# Tuning a minibinder against an LTXXQ motif family protein

The target is an LTXXQ motif family protein from Puia: MKRSLGFIMFVLGLNLIVHAQAPDTTGQPQKKPSPAKQAAHQLQILQQQLNLSEDQVQQLQVILINRDVALDSIRNNPSSDARTDNRSRRDINRDADQKINALLTDQQKPLYQQWKQQQREKAQEKAMEKRLQATQPQPGS

The starting design is a 77-residue helical minibinder: DSEEEFIKRILAKLSEEQQEELANEAISELEEPVKKGEDDDSFMLFVFMLIQVYAKNTKNPEFARSISRKFSEILLQ

The binder's first two helices and part of its third meet the target's greasy N-terminal helix, around Leu5, Met9, Leu16 and Ile17. Helices 3 and 4 cover target Ser34 to Gln44 and Glu54 to Val69, where nonpolar patches sit among charged and polar side chains.

All structures and binding effects here are computed, not measured. Each variant is compared with the reference, the best design up to that point, and every edit is to the binder.

## 1. Glu25Gln

If Glu25Gln is applied, predicted binding stays about flat. Glu25, in helix 2, only grazes target Lys2, Leu5 and Gly6. Glutamine packs against target Met9 in a shifted pose, but trading the charge for an amide brings no clear benefit. The starting design remains the reference.

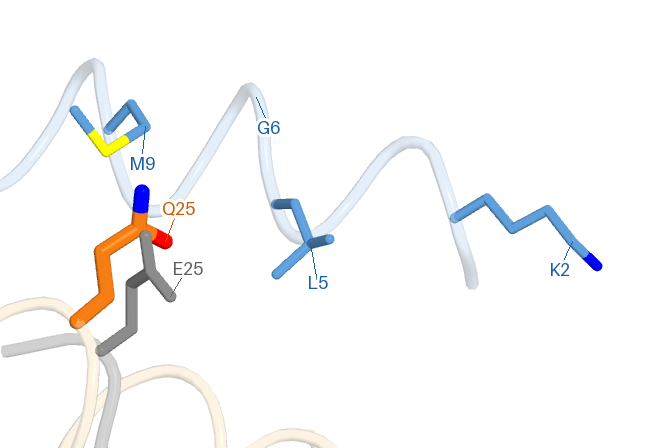
Glu25Gln near target Lys2, Leu5, Gly6 and Met9, with the old side chain gray, the new one orange and target residues blue. These views use one predicted model apiece and draw its polar contacts as dashes; the description keeps to bonds found in a majority of the models.

## 2. Asp41Ser

With Asp41Ser in place, the binder is predicted to bind worse. Asp41, early in helix 3, rests against target Ser34, whereas the shorter serine just brushes Ser34 and Pro35. Binder Met44 picks up target Ala36, which apparently does not make up for the lost reach or charge. Asp41 stays.

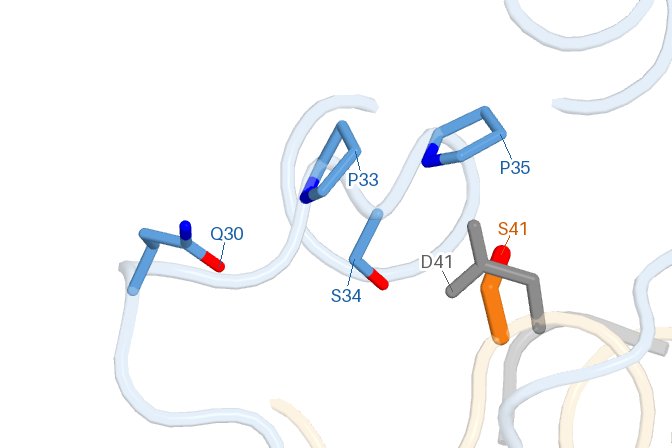
Asp41Ser beside target Gln30, Pro33, Ser34 and Pro35.

## 3. Phe71Leu

In the modelled complex, Phe71Leu is an affinity-reducing change. Both side chains at this helix 4 position make only glancing contact with target Gln61 and Ile65, yet the pose moves. New contacts form around target Ser34 to Lys37, while binder Asp41 leaves Ser34, Leu45 leaves Val69 and Phe48 leaves Gln61. The ring may be supporting the neighbors that do the binding, and it is kept.

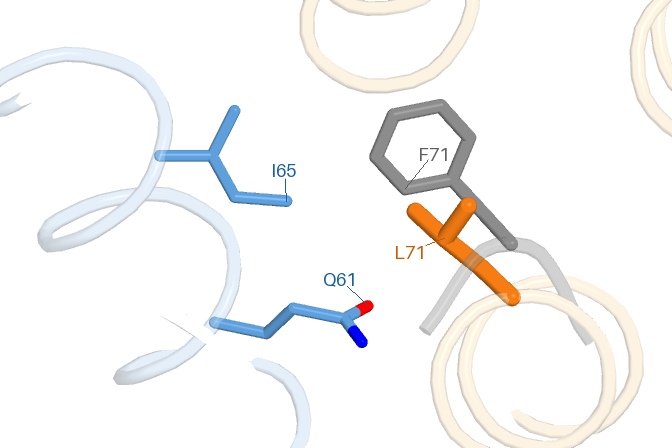
Phe71Leu next to target Gln61 and Ile65.

## 4. Phe71Gln

Phe71Gln is expected to weaken the complex greatly. No reliable pose emerges, so there are no new contacts to read. Taken with the leucine result, this suggests that position 71 needs hydrophobic bulk, perhaps for the binder's own packing. The edit is dropped.

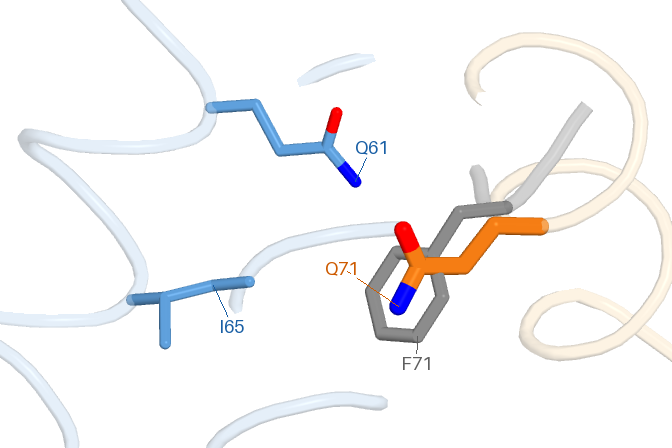
Phe71Gln with target Gln61 and Ile65.

## 5. Ile10Thr

Once Ile10Thr is made, the binder is predicted to grip more tightly than the reference. Ile10, in helix 1, has no consistent contact with the target. With threonine the pose shifts: Thr10 packs on target Met9, binder Phe6 on Phe10 and Gly13, and binder Glu3 on Ile17. The smaller side chain may let helix 1 settle against the target's N-terminal helix. This variant becomes the reference.

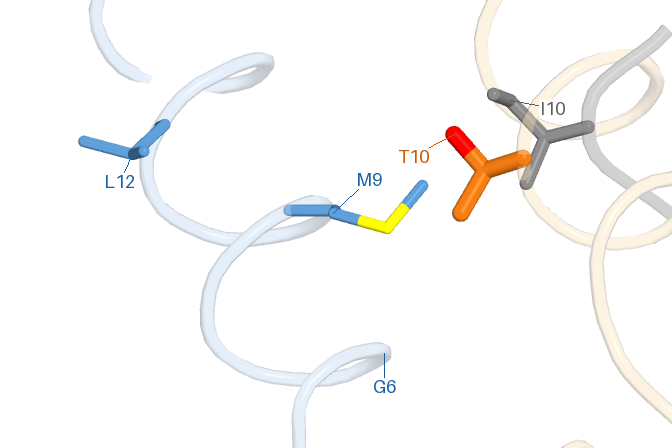
Ile10Thr near target Gly6, Met9 and Leu12.

## 6. Leu76Met

Apply Leu76Met and predicted binding drops sharply. Leu76, at the end of helix 4, nestles against target Ala40, His41 and Gln44, and methionine misses His41. Binder Phe46 gains target Gly13, but binder Phe6, Lys13 and Phe48 lose Ile17, Met9 and Gln61, respectively. Leucine's compact, branched shape probably fits this spot better than a flexible chain, so it stays.

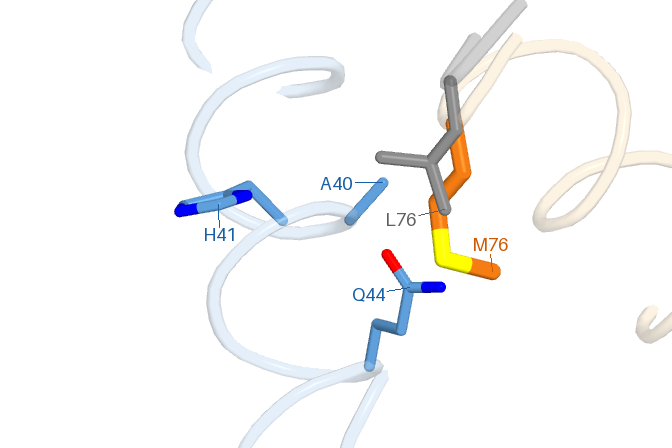
Leu76Met against target Ala40, His41 and Gln44.

## 7. Leu76Phe

With Leu76Phe, the binder is predicted to bind far worse. The packing on target Ala40, His41 and Gln44 gives way to a complex that cannot be placed with confidence. A rigid ring may be too large here, and since methionine also fares poorly, hydrophobicity alone seems insufficient. The reference is unchanged.

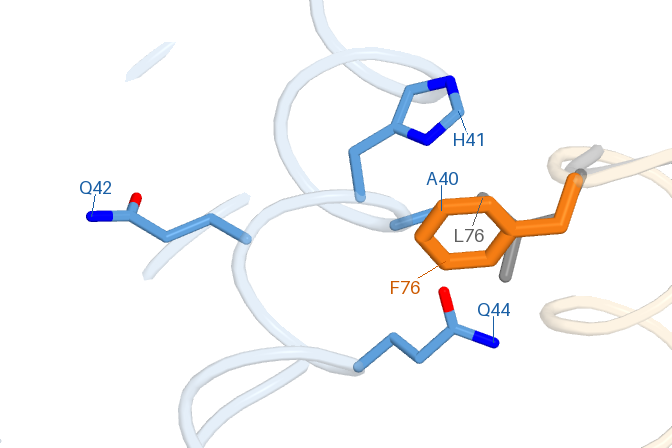
Leu76Phe laid onto the earlier design's pose, with target Ala40, His41, Gln42 and Gln44.

## 8. Leu45Val

For the modelled complex, Leu45Val is a strongly affinity-reducing change. Leu45 reaches from helix 3 to target Val69, and with valine no dependable pose is found. Valine is shorter and less comfortable in a helix, and either property could undermine this hydrophobic contact. Leu45 is retained.

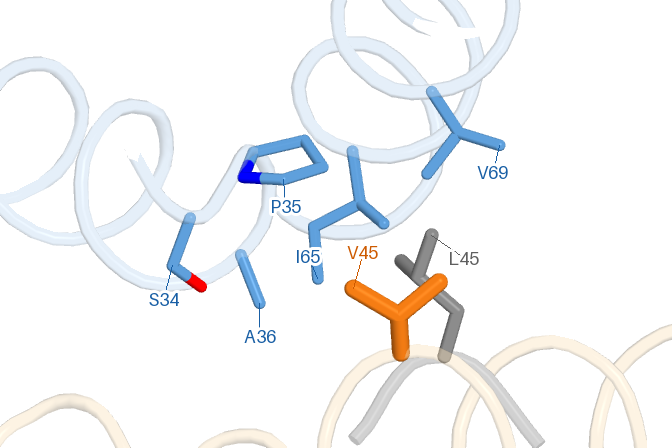
Leu45Val among target Ser34, Pro35, Ala36, Ile65 and Val69.

## 9. Met44Phe

Met44Phe is expected to leave the complex much weaker. Met44, in helix 3, lies against target Ala36 and Lys37, while the ring keeps only Ala36. The pose shifts, pressing binder Phe71 onto target Gln61 and Ile65 and binder Leu76 onto Leu43, while helix 1 loses Gly13 and Ile17. Aromatic bulk seems a poor match beside the charged Lys37. The edit is not kept.

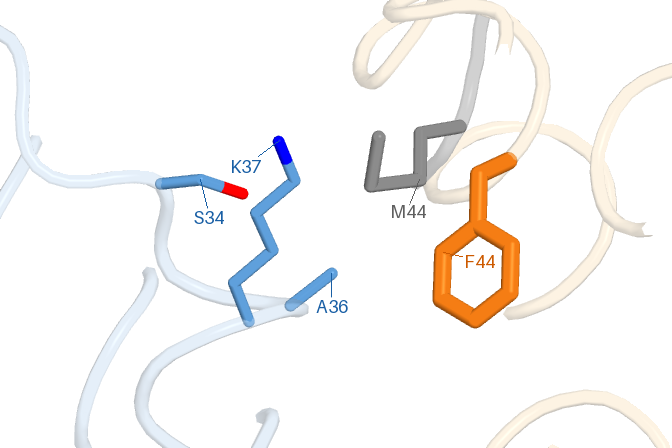
Met44Phe beside target Ser34, Ala36 and Lys37.

## 10. Ala55Phe

Once Ala55Phe is made, the predicted grip is looser than the reference's. Ala55, in helix 3, hardly reaches target Gln58, and phenylalanine packs against it. The added contact does not explain the decline, though a large nonpolar ring may be unwelcome against a polar amide. Ala55 stays.

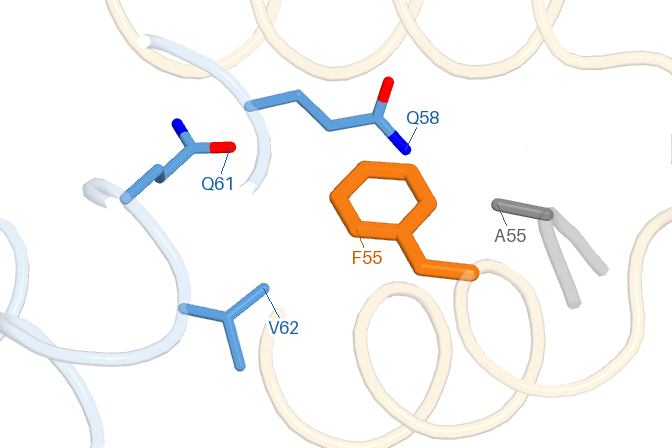
Ala55Phe near target Gln58, Gln61 and Val62.

## 11. Glu21Thr

If Glu21Thr is introduced, predicted binding goes down. In the reference, Glu21 of helix 2 leans on target Ser4, while the shorter threonine finds no lasting partner. The pose changes: binder Leu22, Phe43 and Phe46 gain target Ile8, Leu16 and Leu12, respectively, but Glu3 loses Ile17 and Phe6 loses Phe10 and Gly13. That rearrangement appears to be a poor trade, and Glu21 is kept.

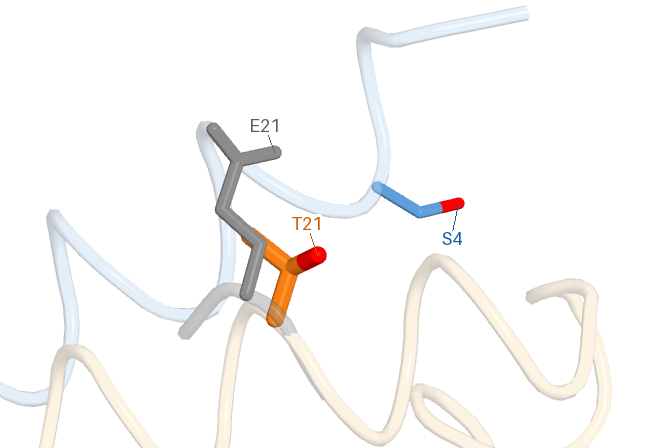
Glu21Thr with target Ser4.

## 12. Phe6Lys

With Phe6Lys in place, the binder is predicted to bind about the same. Phe6, in helix 1, packs on target Phe10, Gly13 and Ile17, and lysine holds none of them. As the pose shifts, binder Glu3 also loses Ile17, and Thr10 and Lys13 lose Met9. The contacts do not explain why this costs so little, but it suggests that helix 1's packing is not essential. The reference stands.

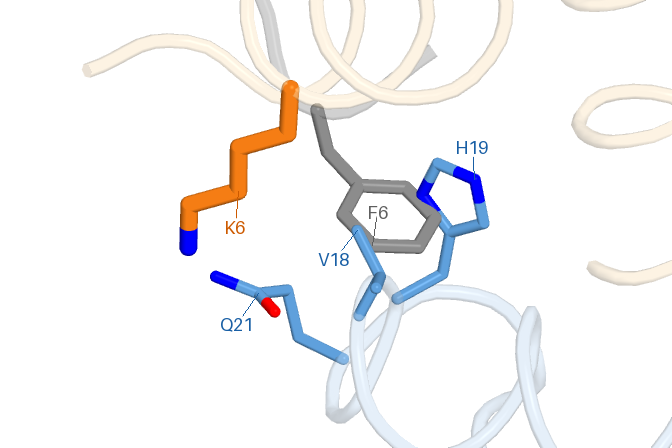
Phe6Lys with the old binder laid onto the new pose, near target Val18, His19 and Gln21.

## 13. Met44Glu

In the modelled complex, Met44Glu is an affinity-enhancing change. Where methionine simply packs on target Ala36 and Lys37, glutamate forms a hydrogen bond to Ser34 and a salt bridge with Lys37. Given the phenylalanine result, this position seems to reward matching the hydroxyl and positive charge over adding nonpolar surface. The gain comes even though binder Thr10 and Lys13 lose target Met9 and binder Leu14 loses Gly6. The reference now carries Ile10Thr + Met44Glu.

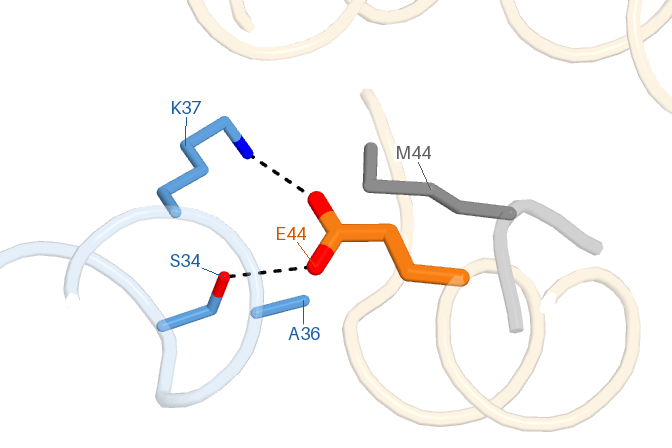
Met44Glu beside target Ser34, Ala36 and Lys37.

## 14. Phe48Asn

Phe48Asn is expected to weaken the complex. From helix 3, Phe48 spans target Gln61, Val62 and Ile65, while asparagine reaches only Ile65. In the shifted pose, binder Ser68 gains a hydrogen bond to target Gln58 and Leu75 packs on Ala40, but Ser72 loses its hydrogen bond to Gln61. A small amide probably cannot cover this largely nonpolar patch, so Phe48 stays.

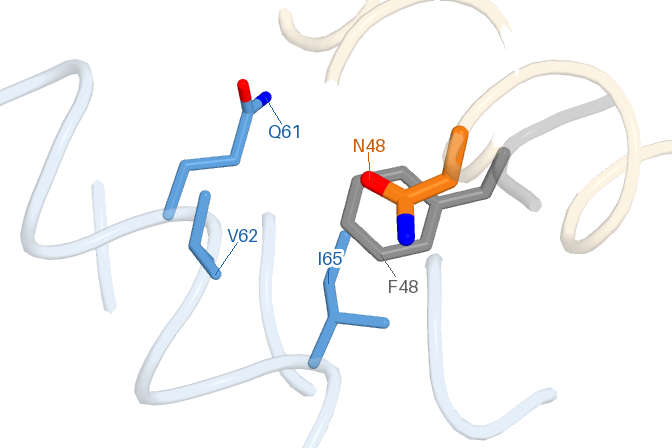
Phe48Asn against target Gln61, Val62 and Ile65.

## 15. Asp39Tyr

Once Asp39Tyr is made, the binder is predicted to hold the target more loosely than the reference does. Asp39, in the loop before helix 3, makes a salt bridge with target Lys37, and tyrosine merely skims Lys31, Ser34 and Lys37. The pose moves, and although binder Leu75 gains target Ala40, Glu44 also loses its bridge to Lys37. The lost charge pairing is the likely cost. Asp39 is retained.

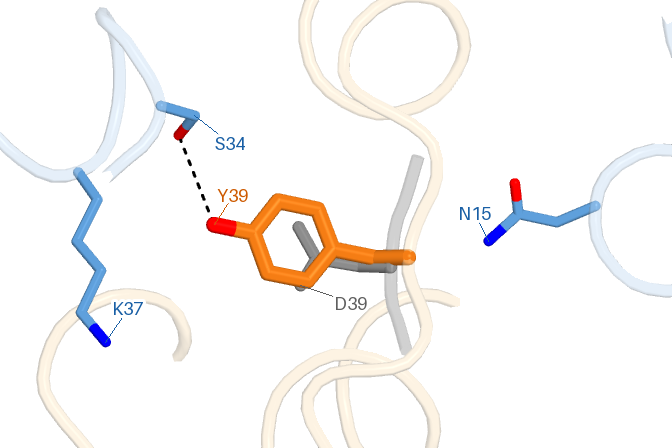
Asp39Tyr with the old binder laid onto the new pose, near target Asn15, Ser34 and Lys37.

## 16. Leu45Asn

If Leu45Asn is applied, predicted binding falls steeply. Asparagine resembles leucine in shape but is polar, and it scarcely touches target Val69. The pose shifts, bringing binder Ser42 onto target His19 and binder Phe46 onto Asn15. Together with valine, this suggests that position 45 needs both leucine's reach and its nonpolar character. The edit is dropped.

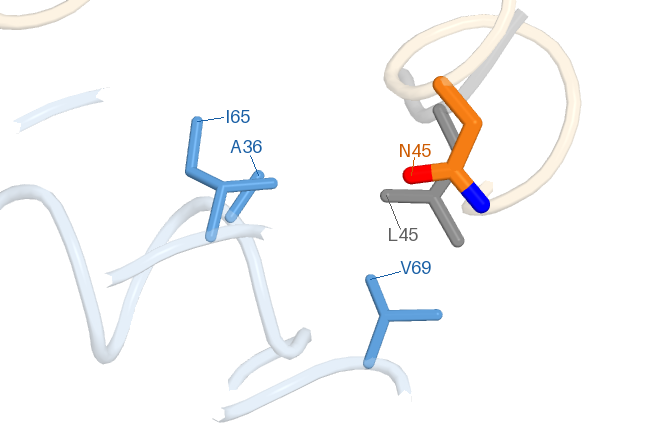
Leu45Asn near target Ala36, Ile65 and Val69.

## What this target wants from a binder

The best design is Ile10Thr + Met44Glu, with a confidently modelled interface and far better predicted binding than the start: DSEEEFIKRTLAKLSEEQQEELANEAISELEEPVKKGEDDDSFELFVFMLIQVYAKNTKNPEFARSISRKFSEILLQ

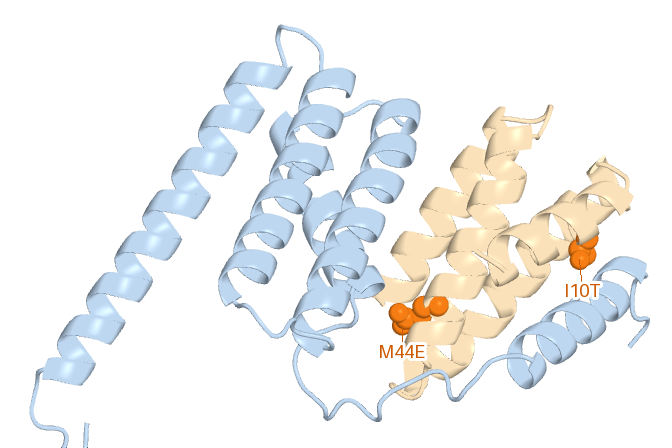
The whole final complex, with the target pale blue, the binder pale orange and side chains that differ from the start as orange spheres.

The predictions favor an interface carried by helices 3 and 4 and the loop before helix 3. Near target Ser34 and Lys37 they favor acidic side chains: Asp39 and Glu44 pair with Lys37, while Asp41 and Glu44 contact Ser34. They also favor well-fitted hydrophobic residues, with Leu45 on target Val69, Phe48 across Gln61, Val62 and Ile65, and Leu76 against Ala40, His41 and Gln44. Binder Phe71 appears to matter despite little direct contact.

Binder Arg65 and Arg69 form salt bridges with target Asp55 and Glu54, and binder Ser68 and Ser72 hydrogen-bond to Gln61, though none of these positions is tested. Along the target's N-terminal helix, contacts change readily and count less consistently. There the predictions prefer threonine at binder position 10 and glutamate at 21, and tolerate lysine at 6 or glutamine at 25.

They disfavor aromatic rings at binder positions 39, 44, 55 and 76, and smaller or polar replacements at 45, 48 and 71. Even mild-looking swaps, such as serine at 41 or methionine at 76, are predicted to cost binding.